The target is a phage tail protein from Enterobacteriaceae. The site lies mostly on β-strands, with adjoining loops and helical residues, and it mixes acidic side chains with aliphatic and aromatic ones.

Target sequence: MNTQLESLTAFFRDNVPARAMVGFTSVMDEMQFIPAAKDLGLEQYRQAVIRYSAVLSWERFPYRICDPRLLFSLMAAWLDDTDRELFDELGINEADPEWDVSVDSEETATVLVSVPMV

Starting antibody Fv: VH: QVQLVQSGAEVKKPGASVKVSCKASGYPITRIKTHWVRQAPGQGLEWMGRINPFYGKTKYAPRLQDRVTMTRDTSTSTVYMELSSLRSEDTAVYYCARNFMTLRTYTFVWGQGTTVTVSS VL: DVVMTQSPLSLPVTLGQPASISCKSSQSLVIMEGLTFLNWFQQRPGQSPRRLIYKASNRASGVPDRFSGSGSGTDFTLKISRVEAEDVGVYYCMQDMYEPWTFGQGTRLEIK

In silico complex, binder last:
């Protein structure tokens, strides 16, 4: 079973030019187990949910060659396609992705995004 | 709303150190960089450095790099700035700040400021 | 480091009259169309800086319509269409494209 982070990571690897992915990393941060016991019916039962922040980073992103807005657009597309019912069920506020862009040089930038997941 | 809450005012003697904290109120410090800026009385604003809380990576202003240390504690959503070998010219208000974007907006948040006074 | 140069440094203005503050950067603050890293801050006496304008021309939340920003590349302008008594303070331009962040010297606005 793939986590949402694994799905998001694969999505970026599939859709961003390889040259821009050289300094890419993705991790779970601030994992929190939330007791959320629920009978799902059909002999299925959920005991808990993992809440975390997905942190994706592109060091030395070549912004002269690859438009950083590609990253923004891909994230938006992925979020639109992703089922987020669990946020509503648990009463967890679903925050927009937070992007941090700073220029390293005339050729590269460091781009980081943090997005809540369950 | 996210607010950055800093530790209280401090009075120090020359040669001492000061450690100022900055904590996100209302939800955890995210993985976005936290910057520190100071303002001496009647002076402009001076960037001191920043810490990337995701990796703990730091970058400091060259004029301060031998005396400043920034650290973080992710379990308490707090970042720290420590300035050592204090001099009278380090008397200033010290601010933490964060900037980040969403798809629709740009967010810039200042802490309330921490007055550090260095006097003999 | 990017040098930010403001003019004027002192700006006495009659109440109700317009005011204009210039800021020049030593390097372009535009990565690409729509991504400009120029901010304007207002600092009233004894207070923390308050953001007025981000991305060169966007007013921050709660900022009155009389404040506007313009410019591109290296030349930027903050305008106040009609100065009010509460506008007294120091105004800073600031770039956050590069580290270190750098600030203009400040423009002290006074009512004459």

None of these antibodies has been made or assayed, and all structures and binding effects are predictions. Binder residues are marked HC (heavy chain) or LC (light chain), and unmarked residues belong to the target. Numbering is sequential along each chain.

In the starting model, HC Arg31, HC Lys33, HC Lys57 and HC Arg98 form salt bridges with the target's carboxylates. HC Met101 and LC Met97 make main-chain hydrogen bonds with the backbones of Trp99 and Val103, respectively, while CDR-L1 rests against Tyr63 and the stretch from Asp67 to Arg69. This design is the first running best.

The first trial, HC Phe54Leu in CDR-H2, is predicted to stabilize the complex and is carried forward. Phenylalanine lies against both Val27 and Val55, whereas leucine keeps only Val27. Nearby, Asp29 changes its salt-bridge partner from HC Arg31 to the framework residue HC Arg72, HC Thr30 gains a hydrogen bond to Glu30, and HC Lys33 settles against Asp100. The benefit may come from the smaller side chain letting its neighbours reseat.

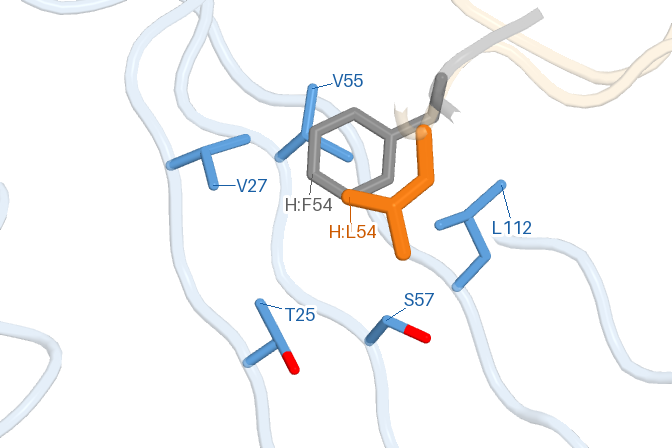
HC Phe54Leu is shown near Val27, Val55 and Ser57, with the old side chain in gray, the new one in orange and target residues in blue. In every panel, a dashed line is a polar contact in that particular model; a bond that most other predictions lack is treated as absent in the text.

With HC Arg31Pro/Lys33Ser/Met101Tyr and LC Met32Gly, predicted binding is far weaker. The variant cannot be placed reliably on the target, so only the old contacts offer clues. HC Lys33 pairs with Asp100 and hydrogen-bonds to Ser102, HC Met101 touches Phe72 and Trp99, and LC Met32 covers Asp67 to Arg69. Losing a charge and nonpolar surface together is a plausible cause, though no one mutation can be blamed.

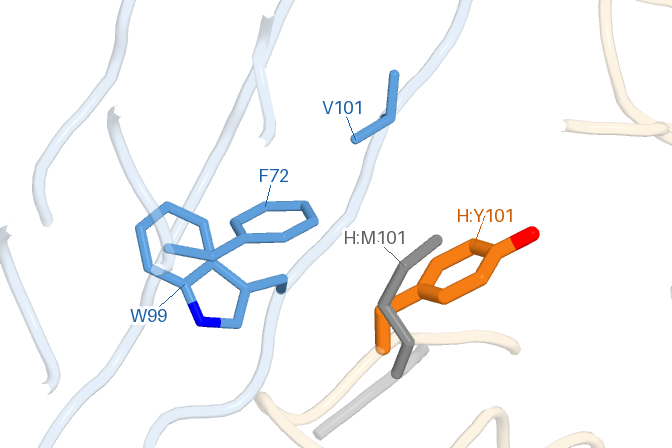
HC Met101Tyr is overlaid on the earlier design's pose beside Phe72, Trp99 and Val101.

The next trial, HC Arg31Leu/Ile32Glu/Tyr55Thr with LC Asp96Phe, is predicted to destabilize the complex severely, and its geometry is uncertain. In the running best, HC Arg31 and LC Asp96 only graze the target, but HC Ile32 sits against Asp100 and Leu112, and HC Tyr55 against Val27. A glutamate beside Asp100 could be repelled, and threonine may be too short to reach Val27.

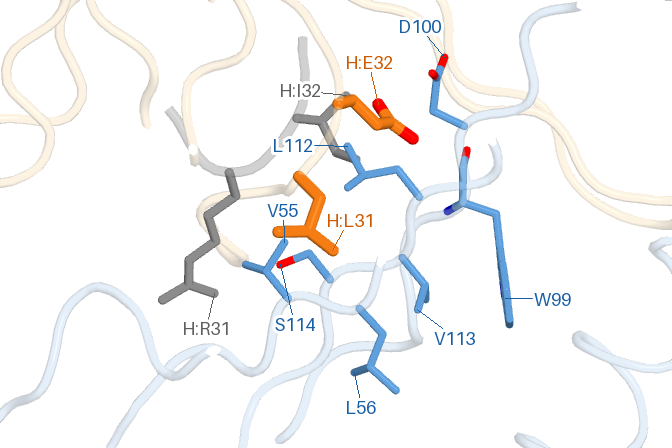
HC Arg31Leu/Ile32Glu is superposed on the earlier design's pose near Val55, Asp100, Leu112 and Ser114.

Combining HC Thr30Asn/Arg31Leu/Met101Gln with LC Met32Ser greatly reduces predicted binding and yields no dependable structure. Both methionines, one against Phe72 and Trp99 and the other around Pro68, become polar residues that are probably less suited to those surfaces. The hydrogen bond from HC Thr30 to Glu30 is also at risk.

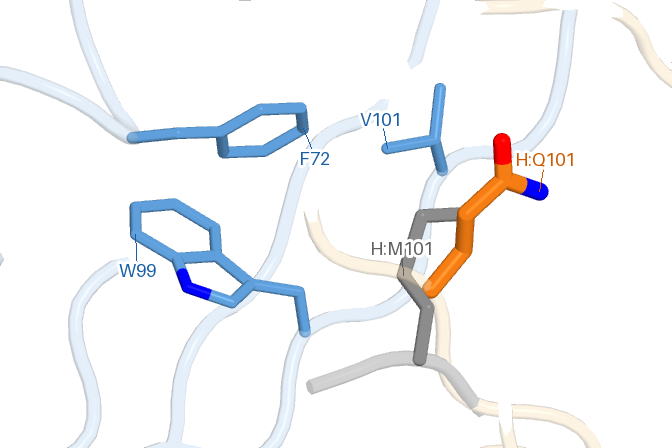
HC Met101Gln appears with Phe72, Trp99 and Val101.

LC Tyr98Ser, in CDR-L3, improves predicted binding and joins the running best. The tyrosine ring leans on Val103, whereas serine only brushes Ser102 and Val103. Elsewhere, the framework residue HC Thr74 comes into contact with Glu30, and HC Lys33 loses its hydrogen bond to Ser102. These changes do not clearly explain the improvement, but the ring appears dispensable.

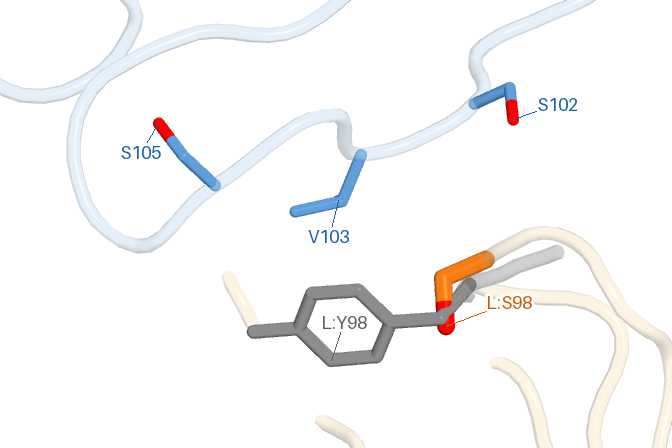
LC Tyr98Ser is shown beside Ser102, Val103 and Ser105.

For HC Thr30Lys/Arg31Tyr/Lys33Asn with LC Ser98Phe, predicted binding is much weaker, and no trustworthy pose emerges. Neutral asparagine cannot reproduce the salt bridge from HC Lys33 to Asp100. The trial also replaces the threonine that bonds to Glu30 and returns a ring to LC 98, so several effects may add up.

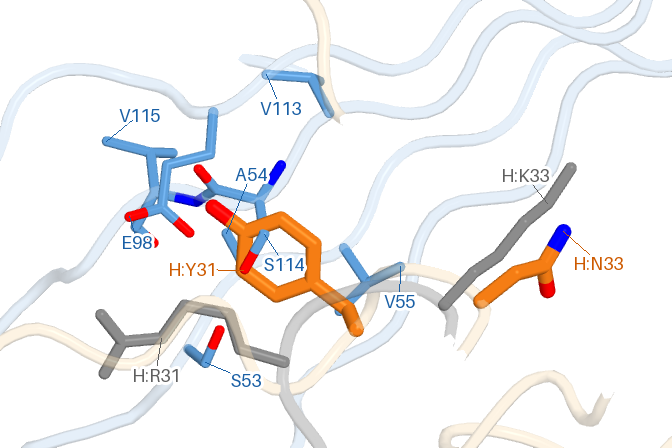
HC Arg31Tyr/Lys33Asn is laid onto the earlier design's pose near Ser53, Val55, Glu98 and Ser114.

HC Arg104Tyr, in CDR-H3, leaves predicted binding essentially unchanged and is not kept. Arginine forms a salt bridge with Asp96, while tyrosine finds no lasting partner, and HC Thr102 also loses touch with Asp96. This ion pair with a target loop seems to contribute little, perhaps because water solvates the separated charges nearly as well.

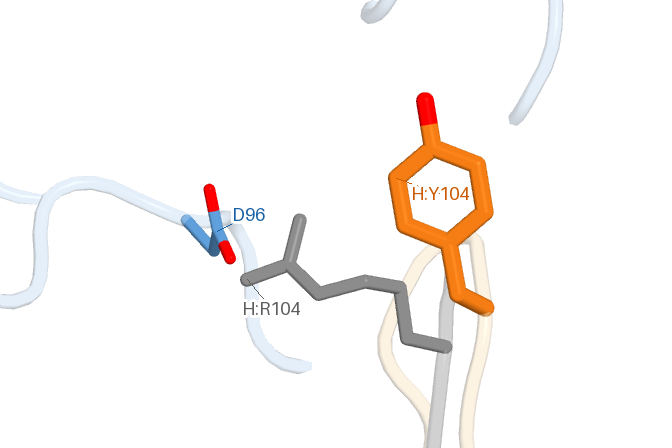
HC Arg104Tyr is drawn with Asp96.

HC Asn52Phe, in CDR-H2, is predicted to destabilize the complex. Asparagine makes marginal contact with Leu112, and the ring makes equally marginal contact with Thr110. HC Tyr55 loses Val27, although HC Leu54 reaches Val55 and HC Lys33 recovers its bond to Ser102. The rigid ring may disturb the loop without finding a snug place of its own.

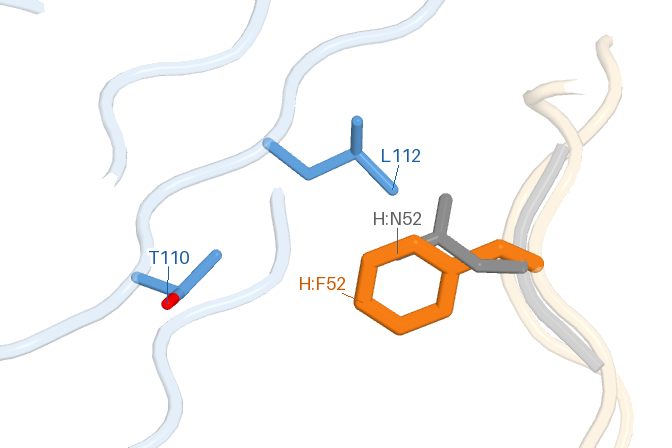
HC Asn52Phe is shown near Thr110 and Leu112.

Predicted binding is about the same with HC Arg104Trp, and the running best stands. Like tyrosine, tryptophan gives up the bridge to Asp96 and makes no persistent contact. Both substitutions suggest that a salt bridge visible in a model need not be an important one.

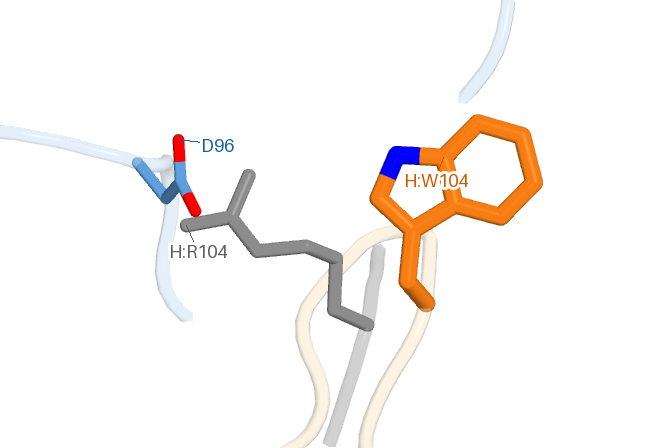
HC Arg104Trp appears alongside Asp96.

With HC Pro28Lys/Asn52Met/Phe100Arg/Met101Lys, predicted binding is stronger, and all four mutations enter the running best. In CDR-H3, HC Arg100 lies against Glu98 as phenylalanine did, but adds salt bridges to Glu94 and Glu98. HC Lys101 preserves the main-chain bond to Trp99 and also rests against that residue, as the methylene groups of a lysine allow. HC Met52 makes firm contact with Leu112, suggesting that a flexible nonpolar chain fits where phenylalanine does not. HC Lys28 merely skims Arg51, as proline did Glu30.

Around these changes, HC Ile32 reaches Trp99, HC Thr102 gains a backbone hydrogen bond with Trp99, and HC Leu103 meets Phe72, while LC Met32 loses Arg69. Better charge pairing and closer packing are both plausible contributors, and the trial cannot separate them.

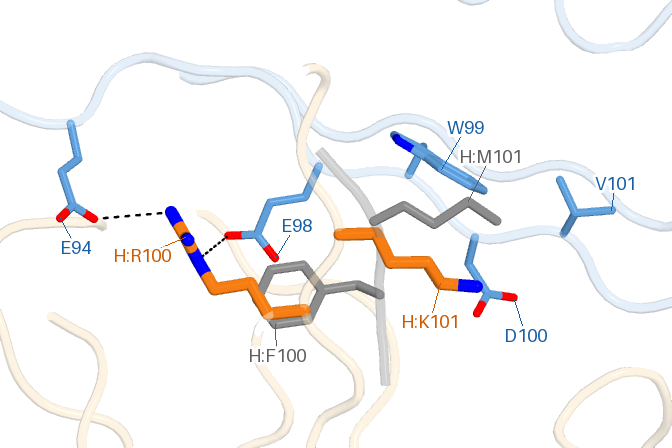
HC Phe100Arg/Met101Lys is shown with Glu94, Glu98, Trp99 and Asp100.

LC Ile31Ser, in CDR-L1, sharply reduces predicted binding. Isoleucine spans Tyr63 and Val103, and with serine the antibody has no well-defined placement. As this is the only mutation, the loss can be assigned to this position. A small polar side chain probably leaves that hydrophobic patch uncovered.

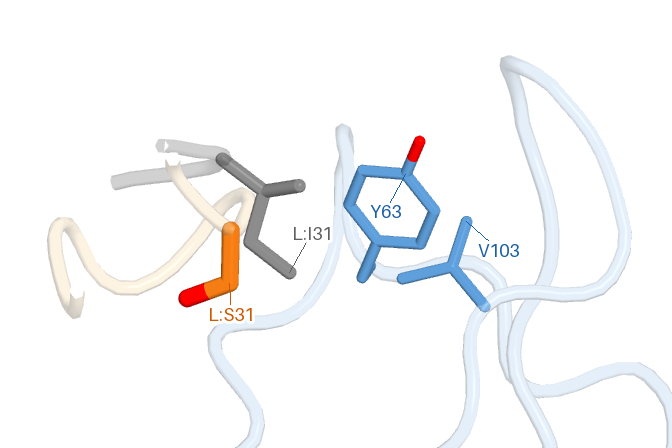
LC Ile31Ser is overlaid on the earlier design's pose next to Tyr63 and Val103.

The trial of HC Thr30Val/Lys101Trp with LC Leu35Tyr/Ser98Trp is predicted to destabilize the complex greatly, and its contacts cannot be read reliably. In the running best, HC Lys101 and LC Leu35 both lie against Trp99, and the leucine also touches Pro68. Larger rings may crowd this region. HC Thr30 and LC Ser98 make only slight contact, but their replacements could also contribute.

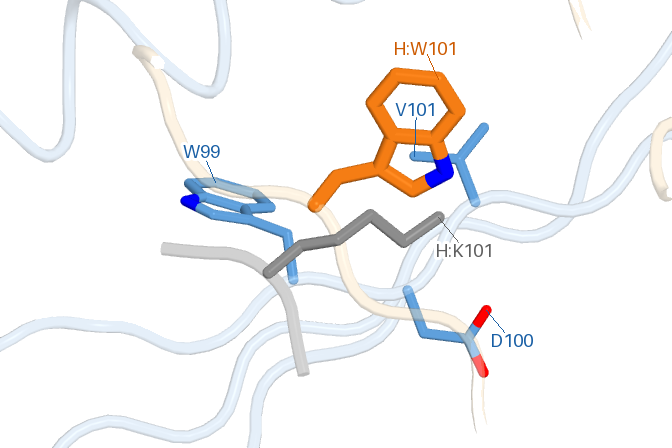
HC Lys101Trp is drawn beside Trp99, Asp100 and Val101.

HC Thr102Ser makes no appreciable difference to predicted binding, so threonine stays. Threonine contacts Asp96 and has the backbone bond with Trp99, whereas serine sits loosely along Asp96 to Trp99. HC Leu103 loses Phe72 and LC Leu35 loses Trp99, while HC Arg31 gains a hydrogen bond to the Ser114 backbone. The lost contacts may be minor or partly compensated.

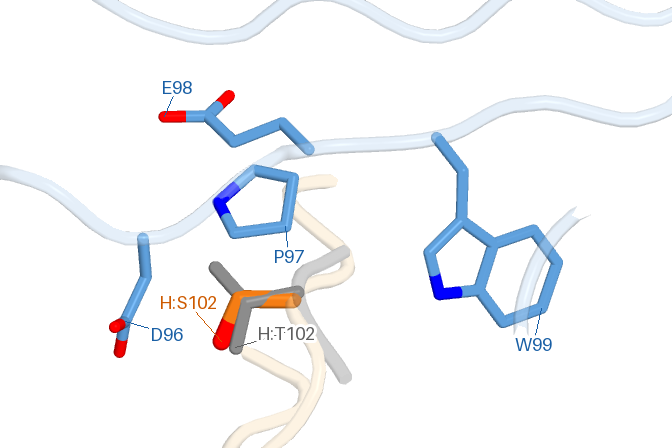
HC Thr102Ser is shown with Asp96, Pro97, Glu98 and Trp99.

After HC Pro53Gly, in CDR-H2, predicted binding is roughly unchanged, and proline is retained. Its ring rests on Val55, while glycine scarcely reaches Val55 or Asp29. HC Leu103 again leaves Phe72, but new contacts of HC Ile32 with Ser114 and of HC Thr102 with Pro97 may offset the losses.

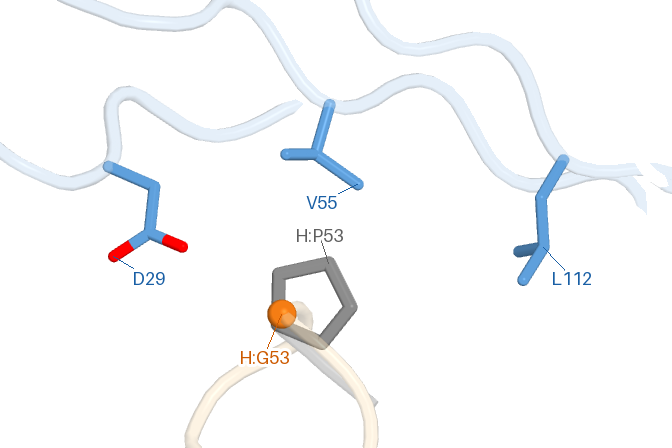
HC Pro53Gly appears near Asp29, Val55 and Leu112.

LC Ile31Pro leaves predicted binding much as it is and is not adopted. Proline keeps isoleucine's contact with Tyr63, gives up Val103 and adds a backbone hydrogen bond with Arg64, while LC Leu35 loses Trp99. Set beside the serine result, this suggests that nonpolar cover for Tyr63 matters more than the exact shape of isoleucine.

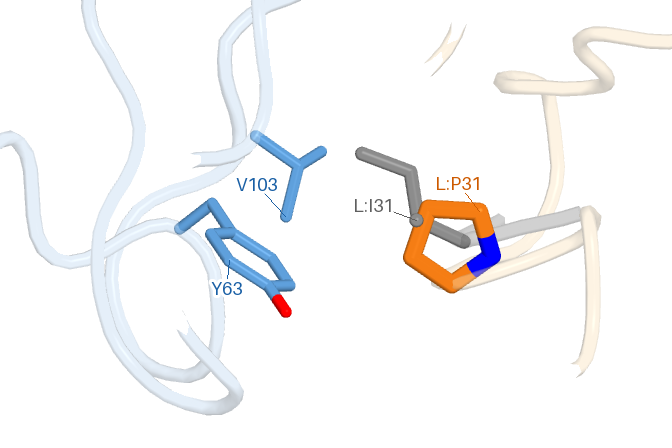
LC Ile31Pro is shown beside Tyr63 and Val103.

The best design of the series is the tenth trial's, which carries HC Pro28Lys/Asn52Met/Phe54Leu/Phe100Arg/Met101Lys and LC Tyr98Ser. Its predicted binding is far stronger than that of the start, and its interface is modelled with confidence.

Final sequence: VH: QVQLVQSGAEVKKPGASVKVSCKASGYKITRIKTHWVRQAPGQGLEWMGRIMPLYGKTKYAPRLQDRVTMTRDTSTSTVYMELSSLRSEDTAVYYCARNRKTLRTYTFVWGQGTTVTVSS VL: DVVMTQSPLSLPVTLGQPASISCKSSQSLVIMEGLTFLNWFQQRPGQSPRRLIYKASNRASGVPDRFSGSGSGTDFTLKISRVEAEDVGVYYCMQDMSEPWTFGQGTRLEIK

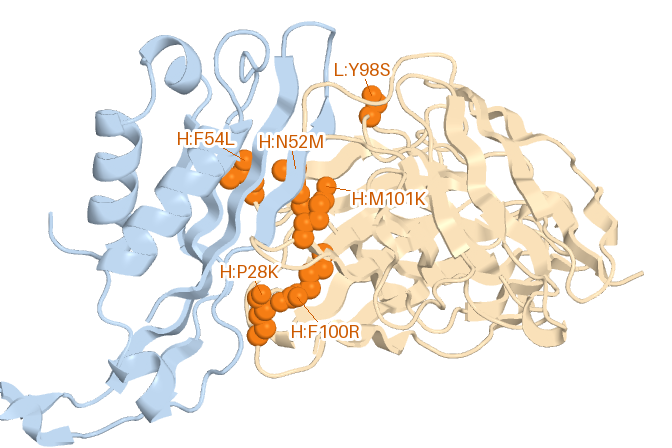
The whole final complex is shown with the target in pale blue, the binder in pale orange and the side chains that differ from the start as orange spheres.

For this target, the predictions favor a binder that bonds to the backbone at Trp99 and Val103, through HC 101 and LC 97, and meets the surrounding carboxylates with basic side chains. HC Lys33 faces Asp100, HC Arg100 faces Glu94 and Glu98, HC Lys57 faces Glu59, and HC Arg72 faces Asp29. None of these pairs is tested alone, and the one that is, HC Arg104 with Asp96, appears expendable.

On the nonpolar patches, the predictions favor side chains of moderate size: isoleucine or proline at LC 31 against Tyr63, leucine over phenylalanine at HC 54 and, less certainly, methionine at HC 52 against Leu112. HC Ile32, HC Lys101 and LC Leu35 gather around Trp99, and serine is preferred to tyrosine at LC 98. The clearest things to avoid are serine at LC 31 and phenylalanine at HC 52. The combined mutations also caution against removing the charge at HC 33, placing an acid beside Asp100, shortening LC Met32 and crowding Trp99 with large rings.